# Reshaping a nanobody against an acyl carrier protein

The target is an acyl carrier protein from Betaproteobacteria. Its binding site is a largely helical surface that mixes hydrophobic and charged side chains.

Target sequence: MDQEIEILKQYIRNETGHTGPIEPDDDLLKTGLLDSFSIVSLAMFAQEHFGVEFEGDDLVRENLASLSSLVALIRRRSTSE

Starting nanobody: QVKLQESGGGLVQPGGSLRLSCASSVPVRSIDSTGWYRQAPGKQRELVAGIYRDGRTVYADSVKGRFTISRDDAKNTVFLQMNSLTTEDTAVYYCNALLETGDSARYYWGQGTQVTVSS

Predicted structure:
């Protein structure tokens, strides 16, 4: 079970009220599930919850637009210096 | 490379007002969206207000009717007018900008400005 994915899904459900499926590779912006502001809020939640610090170069659409890309970023920052 | 500089924070009594500025090193009309976020000690950074390139605005429920976001293209600055402040508004306020180019998009943060609402 991918605990990072489920934690991020729950955050999104809590903030948006969305109850349908959220696939890890779904583009959160193109599907309209999140907007430009709420995707930043998701990234900030992830940073605090998982105890990682994102750098300015991390905060790009490629890293933030899906749960799978955001988890990959979280894992890189958890194991890299 | 976009540089954002927040200013206008400070100490204010409950019921007071402050106006925050986010100065941009690039024309603000070229920015796809600009948001004000805030973070109180021990809390998550949360969206306060945002403005899109086309002028549409969004606000957190907790600030609706009290805060106004606006953009001045001539000054390359986005403003947050904060009225009827309460101690619950005490936080560091951050400016954030999204620039999209083709298939890429990048977010930029300012360094923050402290707002303290206290008797």
């Amino acid at each position: 079970m991918d605990q990072e994915i489920e934690i991020l899904k729950q955050y999104i459900r809590n903030e948006t009220g969305h109850t349908g499926p959220i696939e890890p590779d779904d583009d959160l912006l193109k599907t309209g599930l999140l907007d430009s502001f709420s995707i930043v809020s998701l990234a900030m939640f992830a940073q605090e919850h998982f105890g990682v610090e994102f750098e300015g170069d991390d905060l790009v659409r490629e890293n933030l637009a899906s749960l799978s890309s955001l988890v990959a970023l979280i894992r890189r920052r958890s194991t890299s210096e | 490379q976009v540089k954002l500089q927040e200013s206008g924070g400070g100490l204010v009594q409950p019921g007071g007002s402050l106006r925050l500025s986010c100065a941009s090193s690039v024309p603000v009309r070229s920015i796809d969206s600009t948001g004000w976020y805030r973070q109180a000690p021990g809390k998550q950074r949360e969206l306060v207000a945002g403005i899109y390139r086309d002028g549409r605005t969004v606000y957190a429920d907790s600030v609706k009717g009290r805060f106004t976001i606006s953009r001045d293209d001539a000054k390359n600055t986005v403003f947050l007018q904060m009225n009827s402040l309460t101690t619950e508004d005490t936080a560091v306020y951050y400016c954030n900008a999204l620039l999209e180019t083709g298939d890429s998009a990048r977010y930029y943060w300012g360094q923050g400005t402290q707002v303290t609402v206290s008797s």

All structures and binding outcomes here are computed predictions, with no affinity measurements behind them. Numbering is sequential along each chain and follows no antibody scheme.

Initially, binder Ser33, Leu47, Tyr52 and Val58 surround target Phe37, while framework residues Tyr37, Arg45 and Trp109 cover target Val40 and Met44. In the binder's CDR3 loop, Arg106 pairs with target Asp57, and Tyr107 rests against target Val40, Leu59 and Leu64.

1. The first variant swaps threonine 34 to valine in CDR1 and valine 58 to lysine in CDR2, and its affinity is estimated to be higher than the starting design's. Lys58 trades contact with target Phe37 for a salt bridge to target Asp35, while position 34 still only grazes Phe37. Binder Ser33 gains a hydrogen bond to target Ser36, and binder Asn96 meets target Val40. The charge pairing plausibly helps, though neither swap is tested alone. Both carry forward.

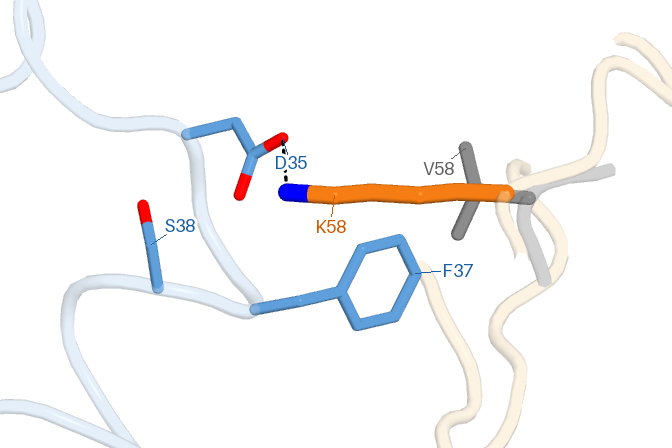
Valine 58 to lysine beside target Asp35, Phe37 and Ser38, with the old side chain gray, the new one orange and target residues blue. Throughout, dashed lines are the polar contacts of just the one model drawn; some don't hold up in repeat predictions, and the text doesn't count them.

2. Glycine 35 to serine, applied to the running best, is predicted to yield a far looser binder. This CDR1 glycine lies at the edge of target Phe37, and with serine the complex cannot be placed reliably. There may be no room for a side chain, so glycine stays.

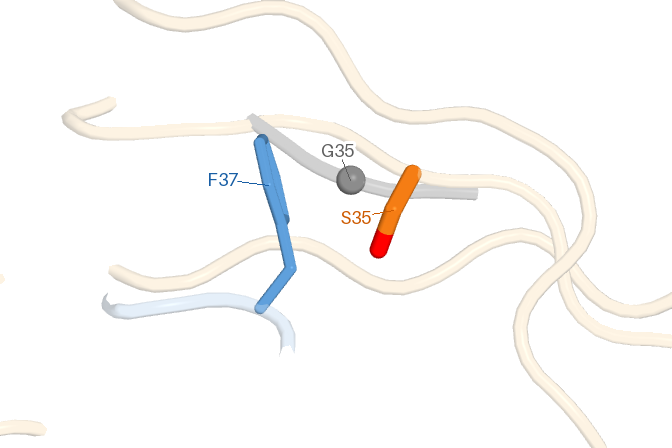
Glycine 35 to serine beside target Phe37.

3. A variant swapping isoleucine 51 to tryptophan and tyrosine 107 to leucine is set against the running best, and its modelled binding is far inferior. Position 51 remains peripheral to target Phe37. Leu107 still touches target Val40 and Leu59 but loses Leu64 and the hydrogen bonds to the Ser36 and Leu59 backbones. These losses may explain the drop, although Trp51 could contribute. Neither swap is kept.

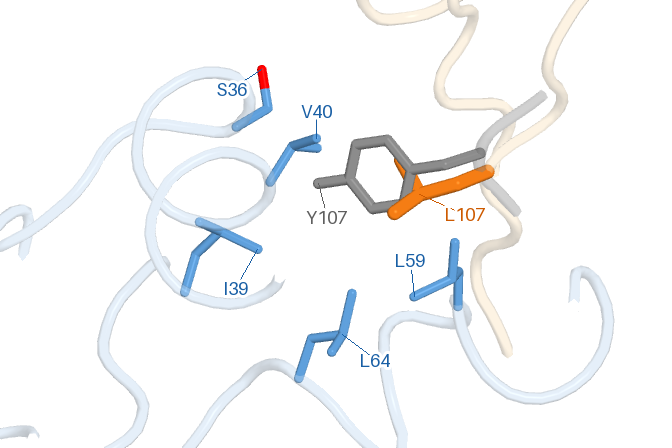
Tyrosine 107 to leucine among target Ser36, Val40, Leu59 and Leu64.

4. Binding-wise, the tyrosine 107 to histidine variant is predicted to be impaired. Histidine preserves the backbone hydrogen bond with target Leu59 but gives up target Ser36 and Leu64. The smaller, more polar ring probably fills this hydrophobic patch less well, and it is set aside.

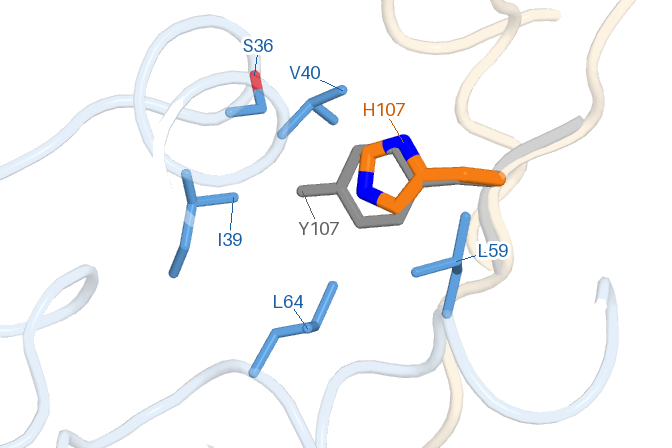
Tyrosine 107 to histidine among target Ser36, Val40, Leu59 and Leu64.

5. With valine 34 to leucine and glycine 50 to lysine, affinity is estimated to be far lower than that of the running best. Both original residues skim target Phe37, and the variant has no dependable bound structure. A long, charged side chain at CDR2 position 50 may crowd that ring, but the effects cannot be separated. Both swaps are dropped.

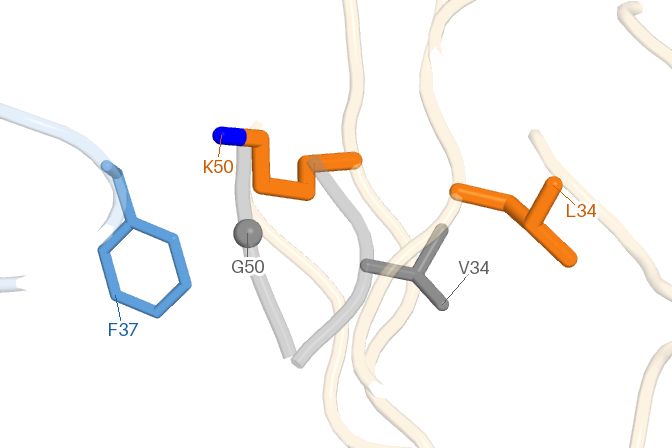
Glycine 50 to lysine and valine 34 to leucine near target Phe37.

6. Swapping isoleucine 51 to tyrosine and tyrosine 107 to serine is expected to yield a much looser binder. No trustworthy complex emerges, so the new contacts are unknown. Serine seems too small to replace tyrosine against target Val40, Leu59 and Leu64, though added bulk at 51 may also matter. The running best stands.

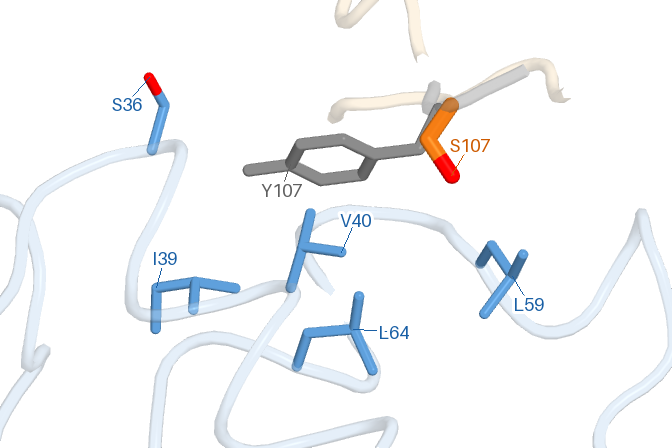
Tyrosine 107 to serine, overlaid on the earlier design's pose, near target Val40, Leu59 and Leu64.

7. When glycine 50 to valine and tyrosine 52 to asparagine are together set against the running best, computed binding is far inferior. The variant's placement is uncertain. One swap adds bulk near target Phe37 and the other removes an aromatic ring that lay against it, so either could be responsible. Neither is retained.

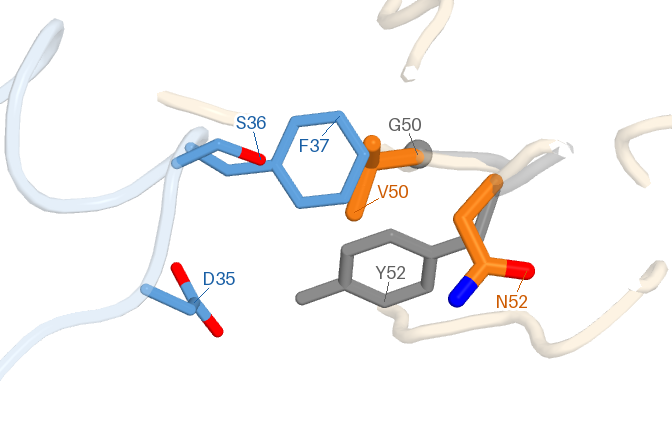
Tyrosine 52 to asparagine and glycine 50 to valine, overlaid on the earlier design's pose, near target Asp35, Ser36 and Phe37.

8. With serine 33 to aspartate and alanine 105 to glycine, predicted binding is improved. In CDR1, Asp33 keeps the hydrogen bond to target Ser36 and the contact with Phe37, and now also packs against Ser36. In CDR3, Gly105 loses alanine's packing and backbone hydrogen bond with target Arg61. Binder Tyr37, Tyr52 and Lys58 gain contacts with target Met44, Asp35 and Phe37 respectively, suggesting a snugger overall fit. The pair enters the running best.

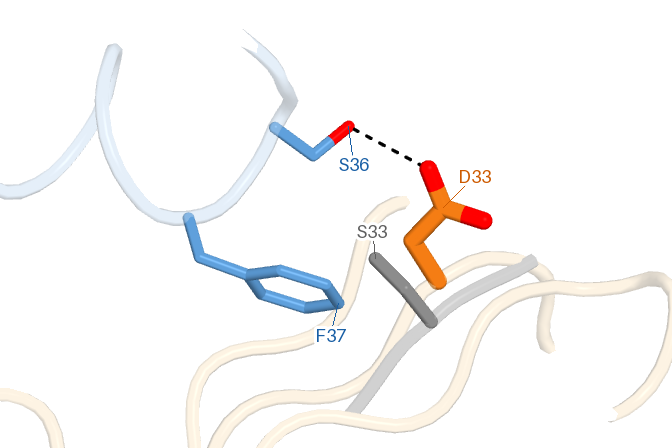
Serine 33 to aspartate beside target Ser36 and Phe37.

9. The tyrosine 107 to glutamine variant's affinity is estimated to be lower than that of the running best. Glutamine holds target Val40 and the backbone bond to Leu59, but loses the packing against Ser36, Leu59 and Leu64 and the Ser36 hydrogen bond. A flexible amide seems a poor substitute for a broad ring, so tyrosine stays.

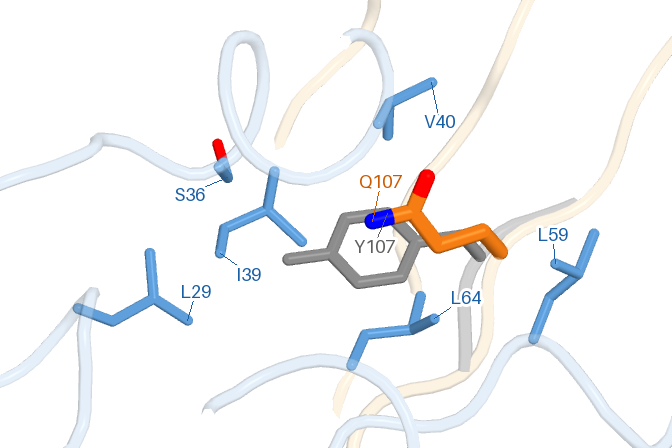
Tyrosine 107 to glutamine among target Ser36, Val40, Leu59 and Leu64.

10. Valine 34 to methionine and glycine 50 to lysine, applied together, are predicted to yield a far looser binder. Both positions previously bordered target Phe37, and no reliable arrangement is now found. Lys50 is shared with variant 5, which casts suspicion on it, although both variants also enlarge residue 34. The swaps are discarded.

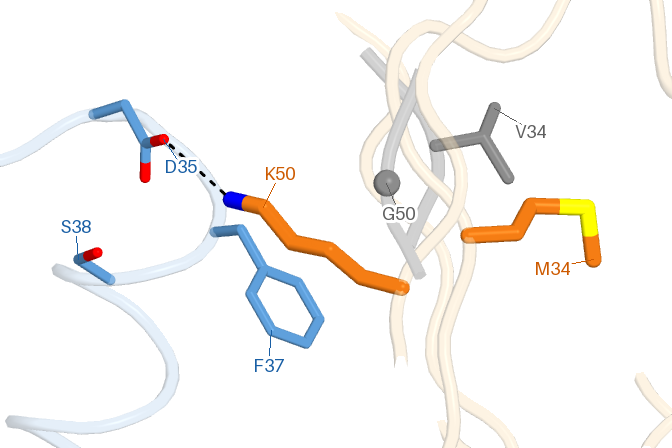
Glycine 50 to lysine and valine 34 to methionine near target Asp35, Phe37 and Ser38.

11. A variant with glycine 50 to serine and glycine 105 to phenylalanine is compared with the running best, and its modelled binding is far inferior. Phe105 makes a backbone hydrogen bond with target Arg61. Ser50 presses on target Phe37, while binder Leu47 and Lys58 lose that residue and binder Tyr37 loses its bond to the Phe37 backbone. Even a small side chain at 50 may therefore unseat the ring, though Phe105 could share the blame. Both glycines stay.

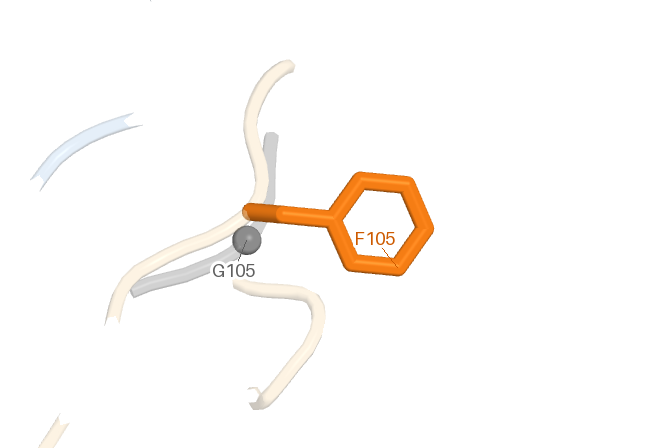
Glycine 105 to phenylalanine, with no target residue close enough to be drawn.

12. With glycine 50 to serine and lysine 58 to tyrosine, binding is predicted to be severely impaired. The complex is too uncertain to show new contacts. Tyrosine cannot reproduce lysine's salt bridge to target Asp35, and serine may again crowd target Phe37. Neither swap carries forward.

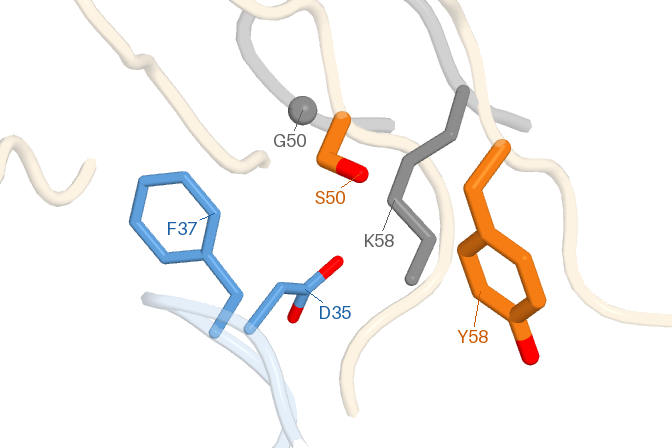
Lysine 58 to tyrosine and glycine 50 to serine near target Asp35 and Phe37.

13. For asparagine 96 to tyrosine plus tyrosine 107 to tryptophan, both in CDR3, affinity is estimated to be far lower than that of the running best. Where Asn96 touched target Val40, Tyr96 also meets Phe37 and bonds to the Ser36 and Phe37 backbones. Trp107 extends to target Leu29, Ile39, Val60 and Arg61. Binder Tyr37 loses target Met44 and binder Lys58 loses target Phe37, but the contacts do not readily explain so large a drop. The pair is rejected.

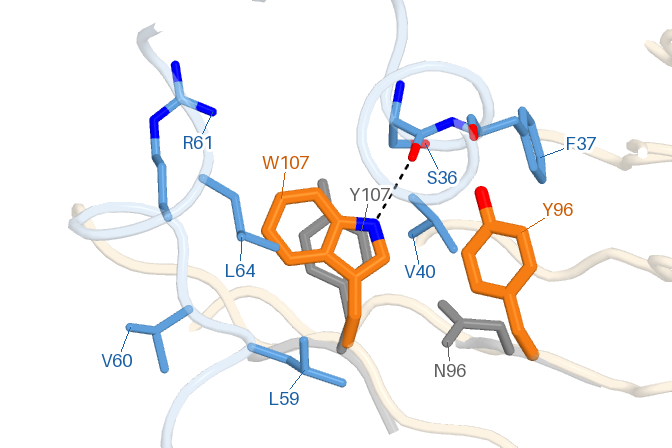
Tyrosine 107 to tryptophan and asparagine 96 to tyrosine among target Ser36, Phe37, Val40 and Leu59.

14. Glycine 105 to serine is predicted to yield a binder about equivalent to the running best. Either residue only brushes target Val60 and Arg61, so the hydroxyl apparently has little to engage. Glycine is retained.

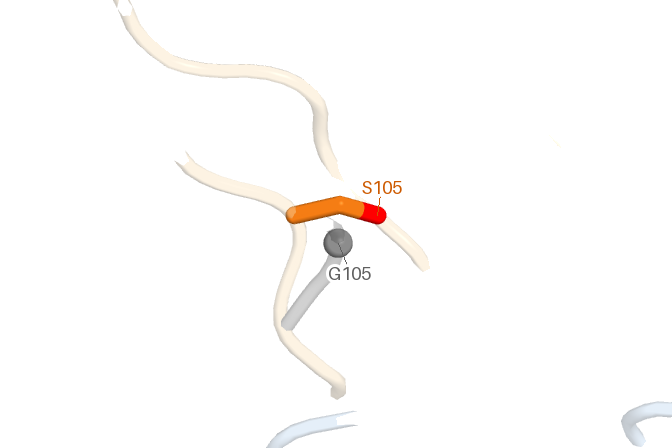
Glycine 105 to serine, with no target residue near enough to be drawn.

15. The tyrosine 107 to asparagine variant is set against the running best, and its computed binding is inferior. Asparagine keeps its packing and backbone bond with target Leu59 but loses Ser36, Val40 and Leu64. As with histidine and glutamine, the backbone bond seems unable to compensate for lost hydrophobic coverage. The swap is dropped.

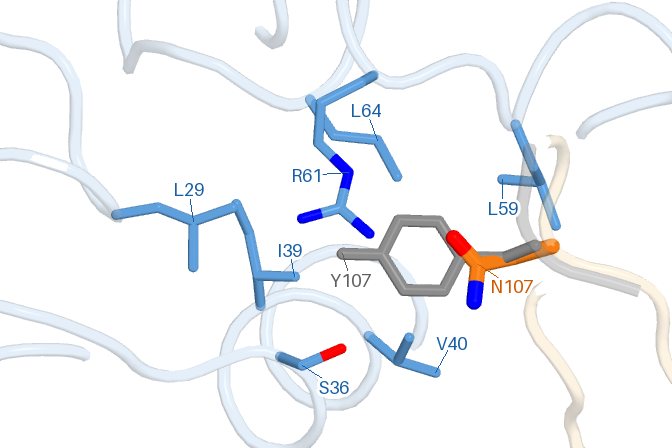
Tyrosine 107 to asparagine among target Ser36, Val40, Leu59 and Leu64.

16. Binding-wise, the tyrosine 107 to tryptophan variant is predicted to be greatly improved. Tryptophan gives up the hydrogen bond to target Ser36, keeps tyrosine's packing partners and the Leu59 backbone bond, and adds target Leu29, Ile39, Val60 and Arg61. Its larger ring system probably fills the hydrophobic patch more completely, and this becomes the running best. Variant 13 differs only by Tyr96, which marks that residue as the liability there, perhaps because two bulky rings compete for space near target Val40.

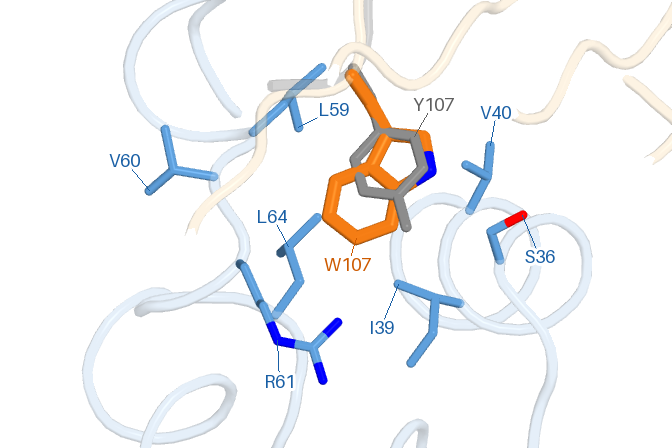
Tyrosine 107 to tryptophan among target Ile39, Val40, Leu59, Val60, Arg61 and Leu64.

17. With tyrosine 52 to phenylalanine and arginine 106 to valine, affinity is estimated to be close to that of the running best. Phe52 loses the hydrogen bond to target Asp35 but still lies against Asp35 and Phe37. Val106 loses the salt bridge to target Asp57 but still touches Val60. These polar links appear dispensable, unless the swaps offset each other. Neither is adopted.

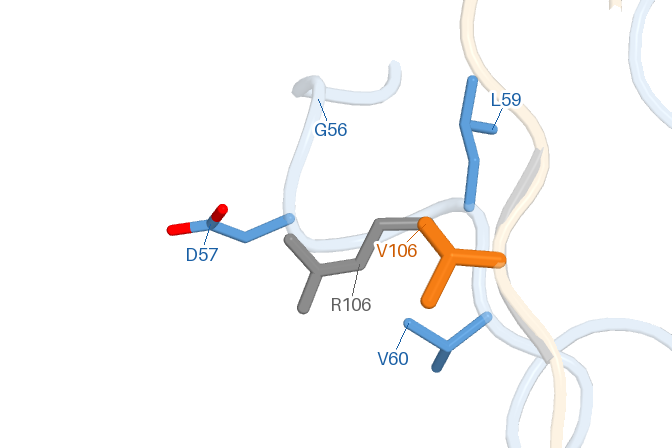
Arginine 106 to valine near target Gly56, Asp57, Leu59 and Val60.

The overall best is variant 16, which carries Asp33, Val34, Lys58, Gly105 and Trp107 and is predicted to bind far better than the starting nanobody.

Final sequence: QVKLQESGGGLVQPGGSLRLSCASSVPVRSIDDVGWYRQAPGKQRELVAGIYRDGRTKYADSVKGRFTISRDDAKNTVFLQMNSLTTEDTAVYYCNALLETGDSGRWYWGQGTQVTVSS

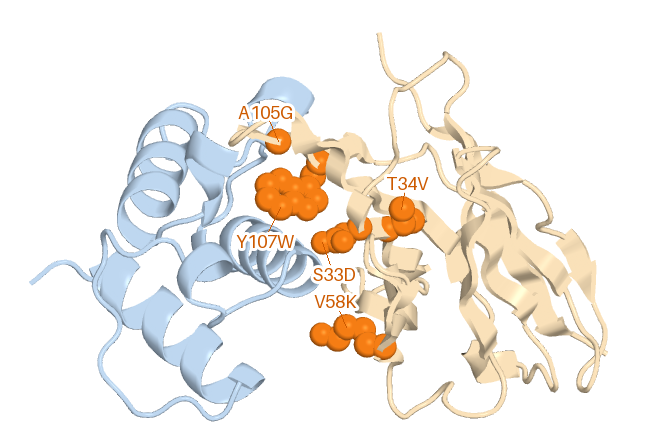
The final complex, with the target pale blue, the binder pale orange and side chains that differ from the start as orange spheres.

The predictions most clearly favor a large aromatic side chain at binder position 107, where tryptophan covers the patch formed by target Leu29, Ile39, Val40, Leu59 and Leu64. They also favor enclosing target Phe37 with binder Asp33, Leu47, an aromatic residue at 52 and Lys58. Asp33 hydrogen-bonds to target Ser36 and Lys58 pairs with target Asp35, although each arrives with a second swap. Binder Tyr37, Arg45 and Trp109 cover target Val40 and Met44 but are never varied, while positions 105 and 106 appear to tolerate some change.

The predictions disfavor smaller or more polar residues at binder position 107, and tyrosine at 96 alongside Trp107 despite its added contacts. They also favor leaving room beside target Phe37 by keeping binder Gly35 and Gly50: serine at 35 is enough to weaken modelled binding sharply, and every variant that replaces Gly50, always with another swap, fares far worse.